Student: The target is a virulence factor domain-containing protein from the FCB group.

Target sequence: MPQIQILYWRQIPAQVRVFDGRRPLTEQLPDRFQQHIDRIAMREGLAGTDEYLAQWNWSSKQECEGDAQQLLRQTVDQLIADHDPETQEPDARDTPTLTTEPEDV

Starting nanobody, numbered sequentially along the chain like the target: EVQLVESGGGVVQPGGSLRLSCAASGFTFSEYKMYWYRQAAGIERELIASIGKGGSTDYVDSVKGRFTISRDNSENTMYLQMNSLRAEDTGLYYCATVDITDTRASYVWGQGTLVTVSS

In silico complex, binder last:
């Protein structure tokens, strides 16, 4: 049976791999996931520190039925769908409250 | 052997420019996020810029608008264009990446290239 693993930094996925008894099939998530990790690390002063490194972790292996390449694709697509980039804070949303909007609230 | 080798440092006047290079070997450069750090005397090494696998960039506020990080995956080389240099930019500049294995994550550092901004 194929086995699936996900590489996380905290709760943010970065990579998926699937084992089928040989070399694993591996795929990186889209760049926006690593961008999210990087923004947090820079904002919190973690870059270059042991604390940053310690938060990388592989999930436990999960056994799944099916074709390894299809499982890899499905897992990556599911992670993309589950992790809405809108939960990242764009710089515009860090603007101080409402100095650029009319006051009607 | 995994190696990062910085070059392009030197002595410049305030307001001047330098372009640093980081040559990578012994690993698949295009699969790694790359970083520039600097260290002034008596101060902890600080991250100043990063560039992702897809080319996305981030900078600390003190260098935004003056420094530009870039990469050329066909040449296994990362660059840092430094403009409008100030005395406080003086320091040893390192490139780095994070190597993640099944059991650990670790930094890979270059040896550094010295930048001196002096009148």

Tutor: All structures and effects here are computed rather than measured, with outcomes drawn from comparing modelled interfaces.

Student: What happens in the first trial, p.Val98Tyr?

Tutor: Val98, in the binder's CDR3, only grazes target Tyr52, Leu53 and Trp56. Predicted affinity decreases, and the variant has no reliable placement on the target. A tyrosine ring may need more room than this site offers. The starting design remains the template, meaning the best design so far.

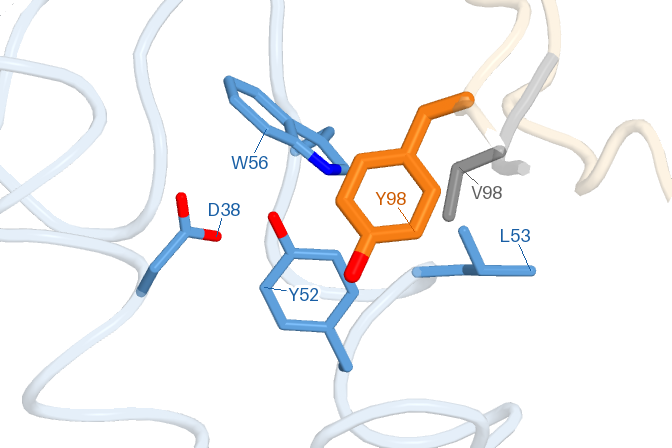
The p.Val98Tyr site, with the old side chain gray, the new one orange, and target Asp38, Tyr52, Leu53 and Trp56 blue. In every panel, a dashed line is a polar contact in that particular model; some don't hold up in repeat predictions, and the text doesn't count them.

Student: And p.Tyr107Glu, also in CDR3?

Tutor: Binder Tyr107 hydrogen-bonds to the backbone of target Gly48 and lies against Gly48, Tyr52 and Leu53. The calculation disfavors the change and leaves the binding mode uncertain. A charged glutamate is probably a poor substitute for a ring on this largely nonpolar patch.

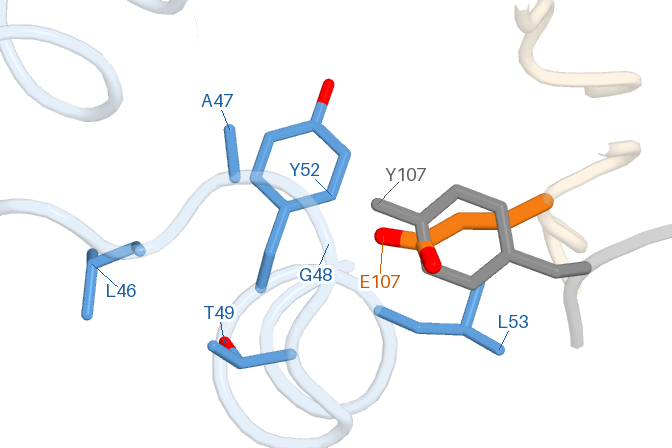
The p.Tyr107Glu change beside target Gly48, Tyr52 and Leu53.

Student: What about p.Ser56Arg in CDR2?

Tutor: Binder Ser56 hydrogen-bonds to target Asp31 and Gln35, and rests against the latter. Arginine is computed to be unfavorable, and no dependable arrangement emerges. Its long, charged side chain may be hard to accommodate here, so serine stays.

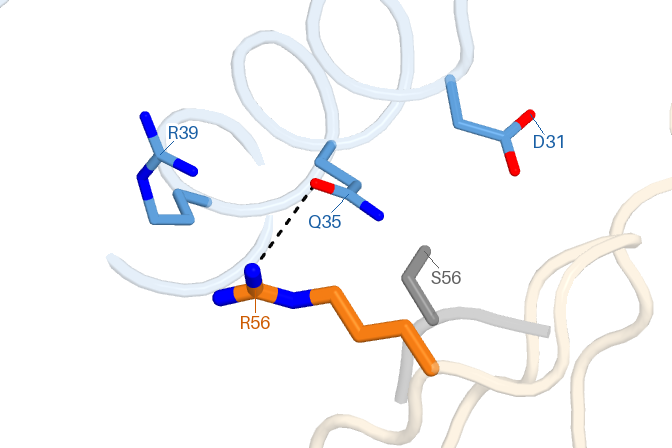
The p.Ser56Arg change with target Asp31, Gln35 and Arg39.

Student: How does p.Ser106Gly fare?

Tutor: Ser106, in the binder's CDR3, just brushes target Leu53. Predicted affinity decreases, and the complex cannot be modelled with confidence. So faint a contact does not explain this, although glycine might loosen the loop.

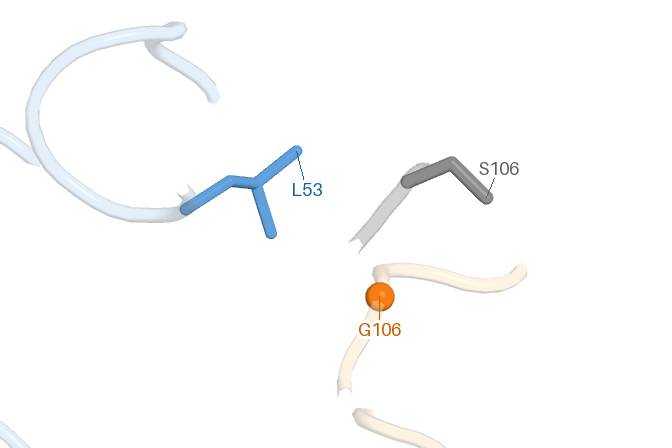
The p.Ser106Gly change near target Leu53.

Student: What does p.Tyr32His do in CDR1?

Tutor: Binder Tyr32 has no consistent contact with the target. The change is favored by the calculation, so His32 enters the template. Histidine makes no lasting contact either, which leaves the gain unexplained.

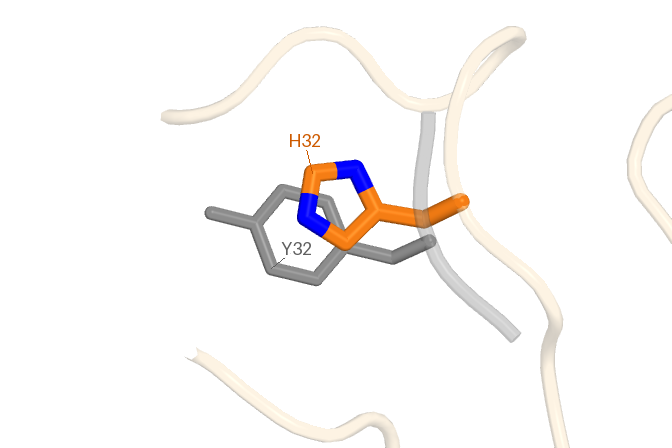
The p.Tyr32His change, with no target residue close enough to draw.

Student: On that template, what about p.Ile100Val?

Tutor: Ile100, in the binder's CDR3, nestles against target Leu7 and Trp56. Predicted affinity decreases sharply, and the variant finds no trustworthy position. Valine is only one carbon smaller, which suggests that this hydrophobic contact needs isoleucine's full reach.

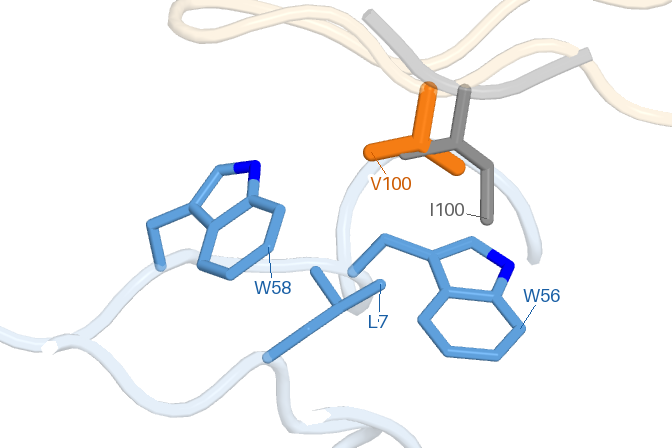
The p.Ile100Val change with target Leu7, Trp56 and Trp58.

Student: What comes of p.Lys53Arg in CDR2?

Tutor: Binder Lys53 leans on target Gln28. The change is computed to be favorable and joins the template. Arg53 keeps that contact, hydrogen-bonds to Gln28 and the backbone of target Leu29, and engages target Asp31 through a salt bridge and a hydrogen bond from its own backbone. The backbone of binder Glu31 also gains a hydrogen bond to target Gln28. Arginine's broad guanidinium group offers more ways to donate hydrogen bonds, which likely suits this polar stretch.

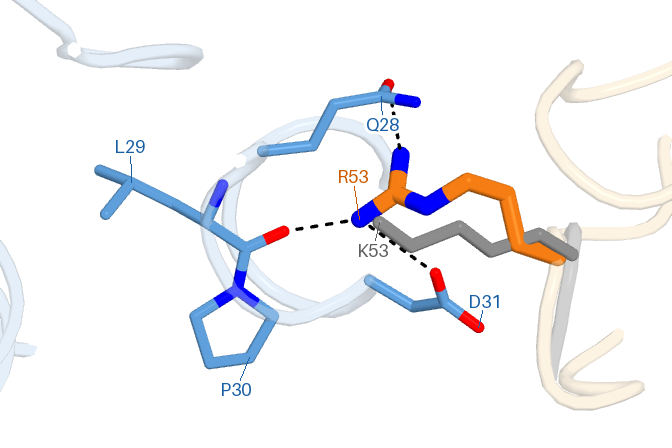
The p.Lys53Arg change with target Gln28, Leu29, Pro30 and Asp31.

Student: And p.Ile100Val, now with binder Arg53 present?

Tutor: Binder Ile100 still sits against target Leu7 and Trp56. The calculation again strongly disfavors valine, which reaches Leu7 but not Trp56. The binder shifts: its Ser56 gains a hydrogen bond to target Asp31, but its Arg53 loses the salt bridge there, and its Ala105 comes away from target Leu53. Isoleucine seems to help seat the whole nanobody, and it stays.

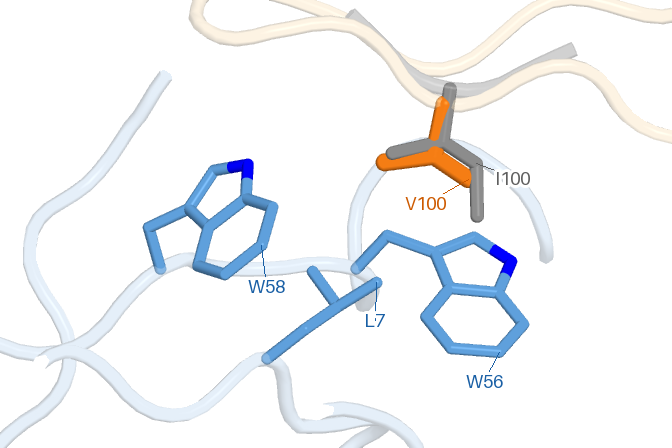
The p.Ile100Val change beside target Leu7, Trp56 and Trp58.

Student: How does p.Tyr59Asp compare with the template?

Tutor: Tyr59, in the binder's CDR2, makes only glancing contact with target Met42. Predicted affinity increases, and Asp59 is carried forward. The aspartate has no stable partner on the target, so the contacts do not account for the improvement.

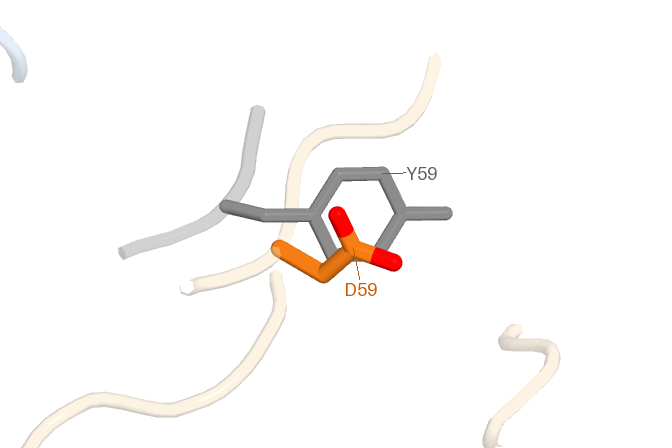
The p.Tyr59Asp change, with no target residue near enough to show.

Student: What about p.Arg53His?

Tutor: Binder Arg53 lies against target Gln28, hydrogen-bonds to it and to the Leu29 backbone, and forms a salt bridge with Asp31. Predicted affinity increases greatly, and His53 becomes part of the template. It keeps the Gln28 packing and the Leu29 bond, and hydrogen-bonds to Asp31 through both side chain and backbone.

The backbones of binder Gly55 and Ser56 gain hydrogen bonds to target Asp31, and Ser56 also settles against it. Meanwhile, binder Glu31 loses its bond to target Gln28, and binder Ser56 its bond to target Gln35. The more compact histidine may let CDR2 close around Asp31, outweighing these losses and that of the salt bridge.

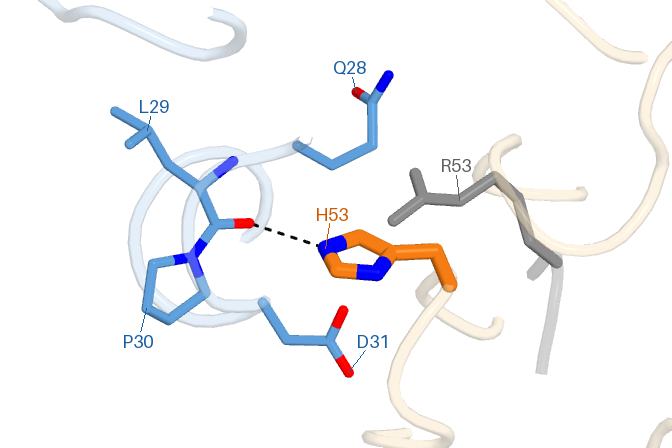
The p.Arg53His change with target Gln28, Leu29, Pro30 and Asp31.

Student: What is the effect of p.Asp102Gln in CDR3?

Tutor: Binder Asp102 forms a salt bridge with target Arg17. The change is computed to be highly unfavorable, with no credible binding geometry. Glutamine can hydrogen-bond but is neutral, so the missing charge is a likely cause.

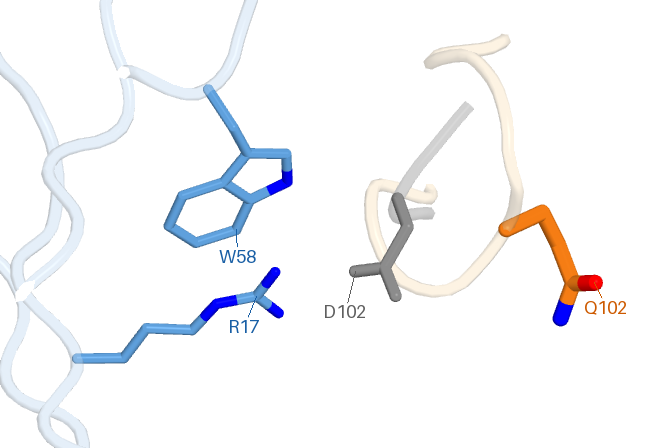
The p.Asp102Gln variant laid onto the earlier design's pose, with target Arg17 and Trp58.

Student: And p.Gly55Tyr in CDR2?

Tutor: Binder Gly55 hydrogen-bonds to target Asp31 through its backbone. Predicted affinity is essentially unchanged, so the template keeps glycine. Tyr55 makes the same bond, and the ring presumably matters little because the main chain does the work.

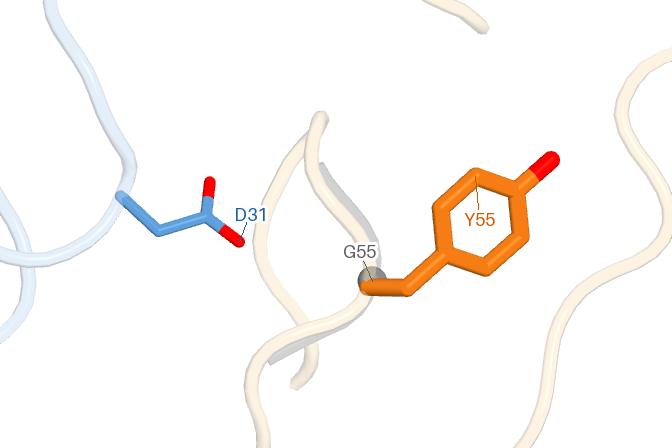
The p.Gly55Tyr change next to target Asp31.

Student: How does p.Ser106Gly behave on the current template?

Tutor: Binder Ser106 still only skims target Leu53. This time the calculation has no clear preference, and serine is retained. Glycine touches Leu53 just as lightly. The earlier penalty apparently depends on the rest of the design; perhaps the added CDR2 contacts make a looser CDR3 tolerable.

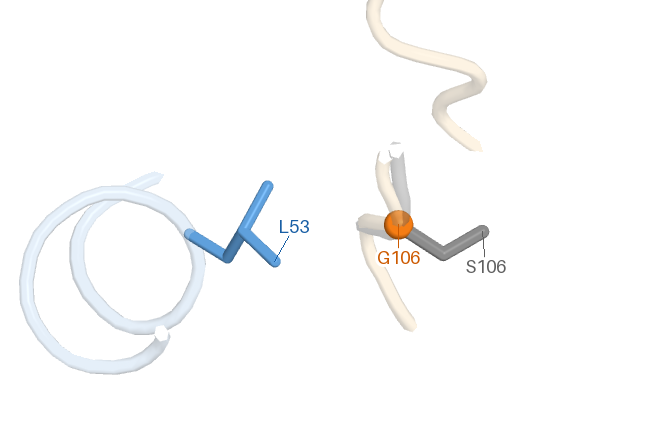
The p.Ser106Gly change alongside target Leu53.

Student: What happens with p.Asp58His?

Tutor: In the template, Asp58 of the binder's CDR2 hydrogen-bonds to target Gln35. The change is heavily disfavored by the calculation. His58 rests against target Met42 instead, which seems a poor exchange for the hydrogen bond and the small, negatively charged side chain.

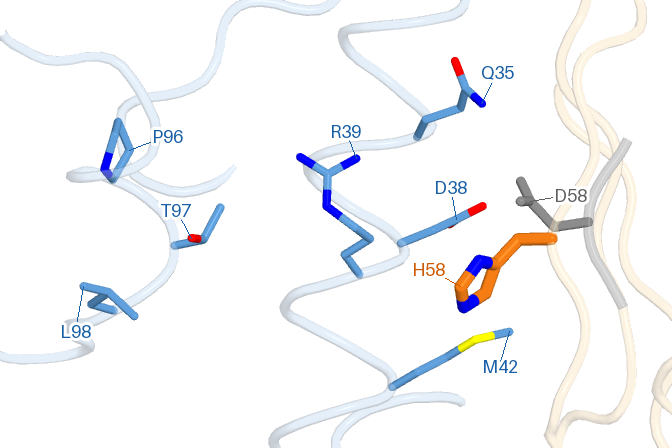
The p.Asp58His change amid target residues including Gln35, Asp38, Arg39 and Met42.

Student: And p.Ser56Met?

Tutor: Binder Ser56 now lies against target Asp31 and hydrogen-bonds to it through both hydroxyl and backbone. The change is computed to be roughly neutral and is not adopted. Met56 keeps the backbone bond and stretches along target Asp31, Arg32 and Gln35. That broader packing may offset the loss of the hydroxyl's bond and of the bond from binder Asp58 to target Gln35. Length alone therefore seems not to explain the arginine result here, though that trial uses an earlier template.

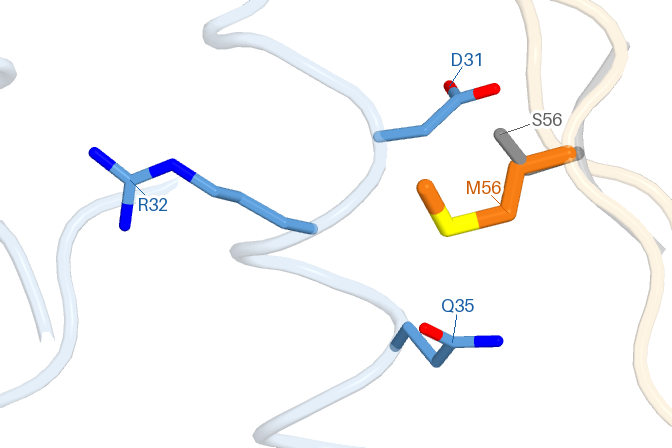
The p.Ser56Met change with target Asp31, Arg32 and Gln35.

Student: What does p.Tyr107Ile do?

Tutor: Binder Tyr107 still covers target Gly48, Tyr52 and Leu53 and bonds to the Gly48 backbone. Predicted affinity decreases steeply, and the binder's placement becomes uncertain. Since glutamate is also disfavored, neither polarity nor hydrophobicity alone appears sufficient. The site probably suits tyrosine's combination of flat ring and hydroxyl.

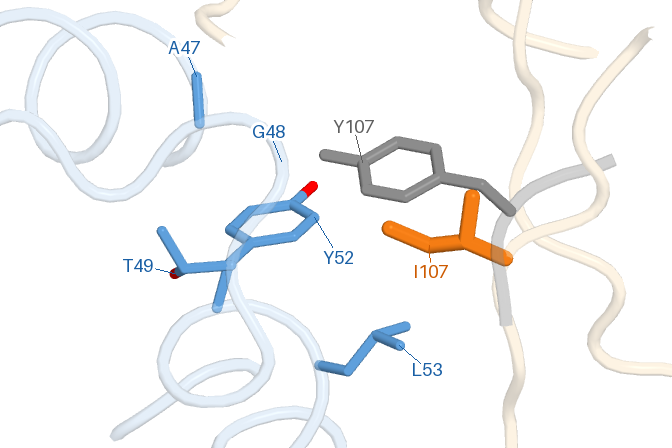
The p.Tyr107Ile change beside target Gly48, Tyr52 and Leu53.

Student: Which design is best overall?

Tutor: It carries p.Tyr32His + p.Lys53His + p.Tyr59Asp. Its predicted affinity is far above that of the start, and its interface is modelled with confidence.

Final sequence: EVQLVESGGGVVQPGGSLRLSCAASGFTFSEHKMYWYRQAAGIERELIASIGHGGSTDDVDSVKGRFTISRDNSENTMYLQMNSLRAEDTGLYYCATVDITDTRASYVWGQGTLVTVSS

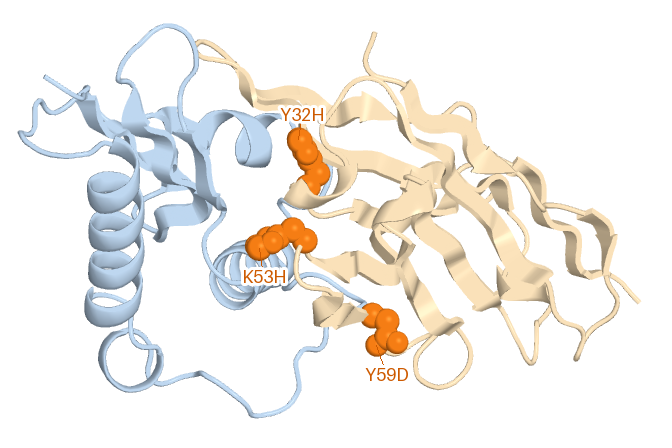
The whole final complex, with the target pale blue, the binder pale orange, and side chains that differ from the start as orange spheres.

Student: So what does this target want from a binder?

Tutor: In CDR3, the predictions favor isoleucine at 100 to span target Leu7 and Trp56, an acidic side chain at 102 facing target Arg17, and tyrosine at 107 over target Gly48, Tyr52 and Leu53. In CDR2, they favor histidine at 53, ahead of arginine and then lysine, with the backbone of binder residues 53 to 56 hydrogen-bonding to target Asp31. They also favor aspartate at 58 facing target Gln35. Binder His32 and Asp59 are preferred for reasons the contacts do not reveal.

Other modelled contacts go untested: binder Lys33 and Tyr35 with target Asp38, framework Tyr37 and Leu47 with target Gly48 and Met42 respectively, and binder Thr101 and Ala105 with target Trp58 and Trp56 respectively.

Binder positions 55 and 56 tolerate tyrosine and methionine respectively, without gain, and glycine at 106 is neutral at best. The predictions argue against tyrosine at 98, arginine at 56 and glutamate at 107, and most strongly against valine at 100, glutamine at 102, histidine at 58 and isoleucine at 107.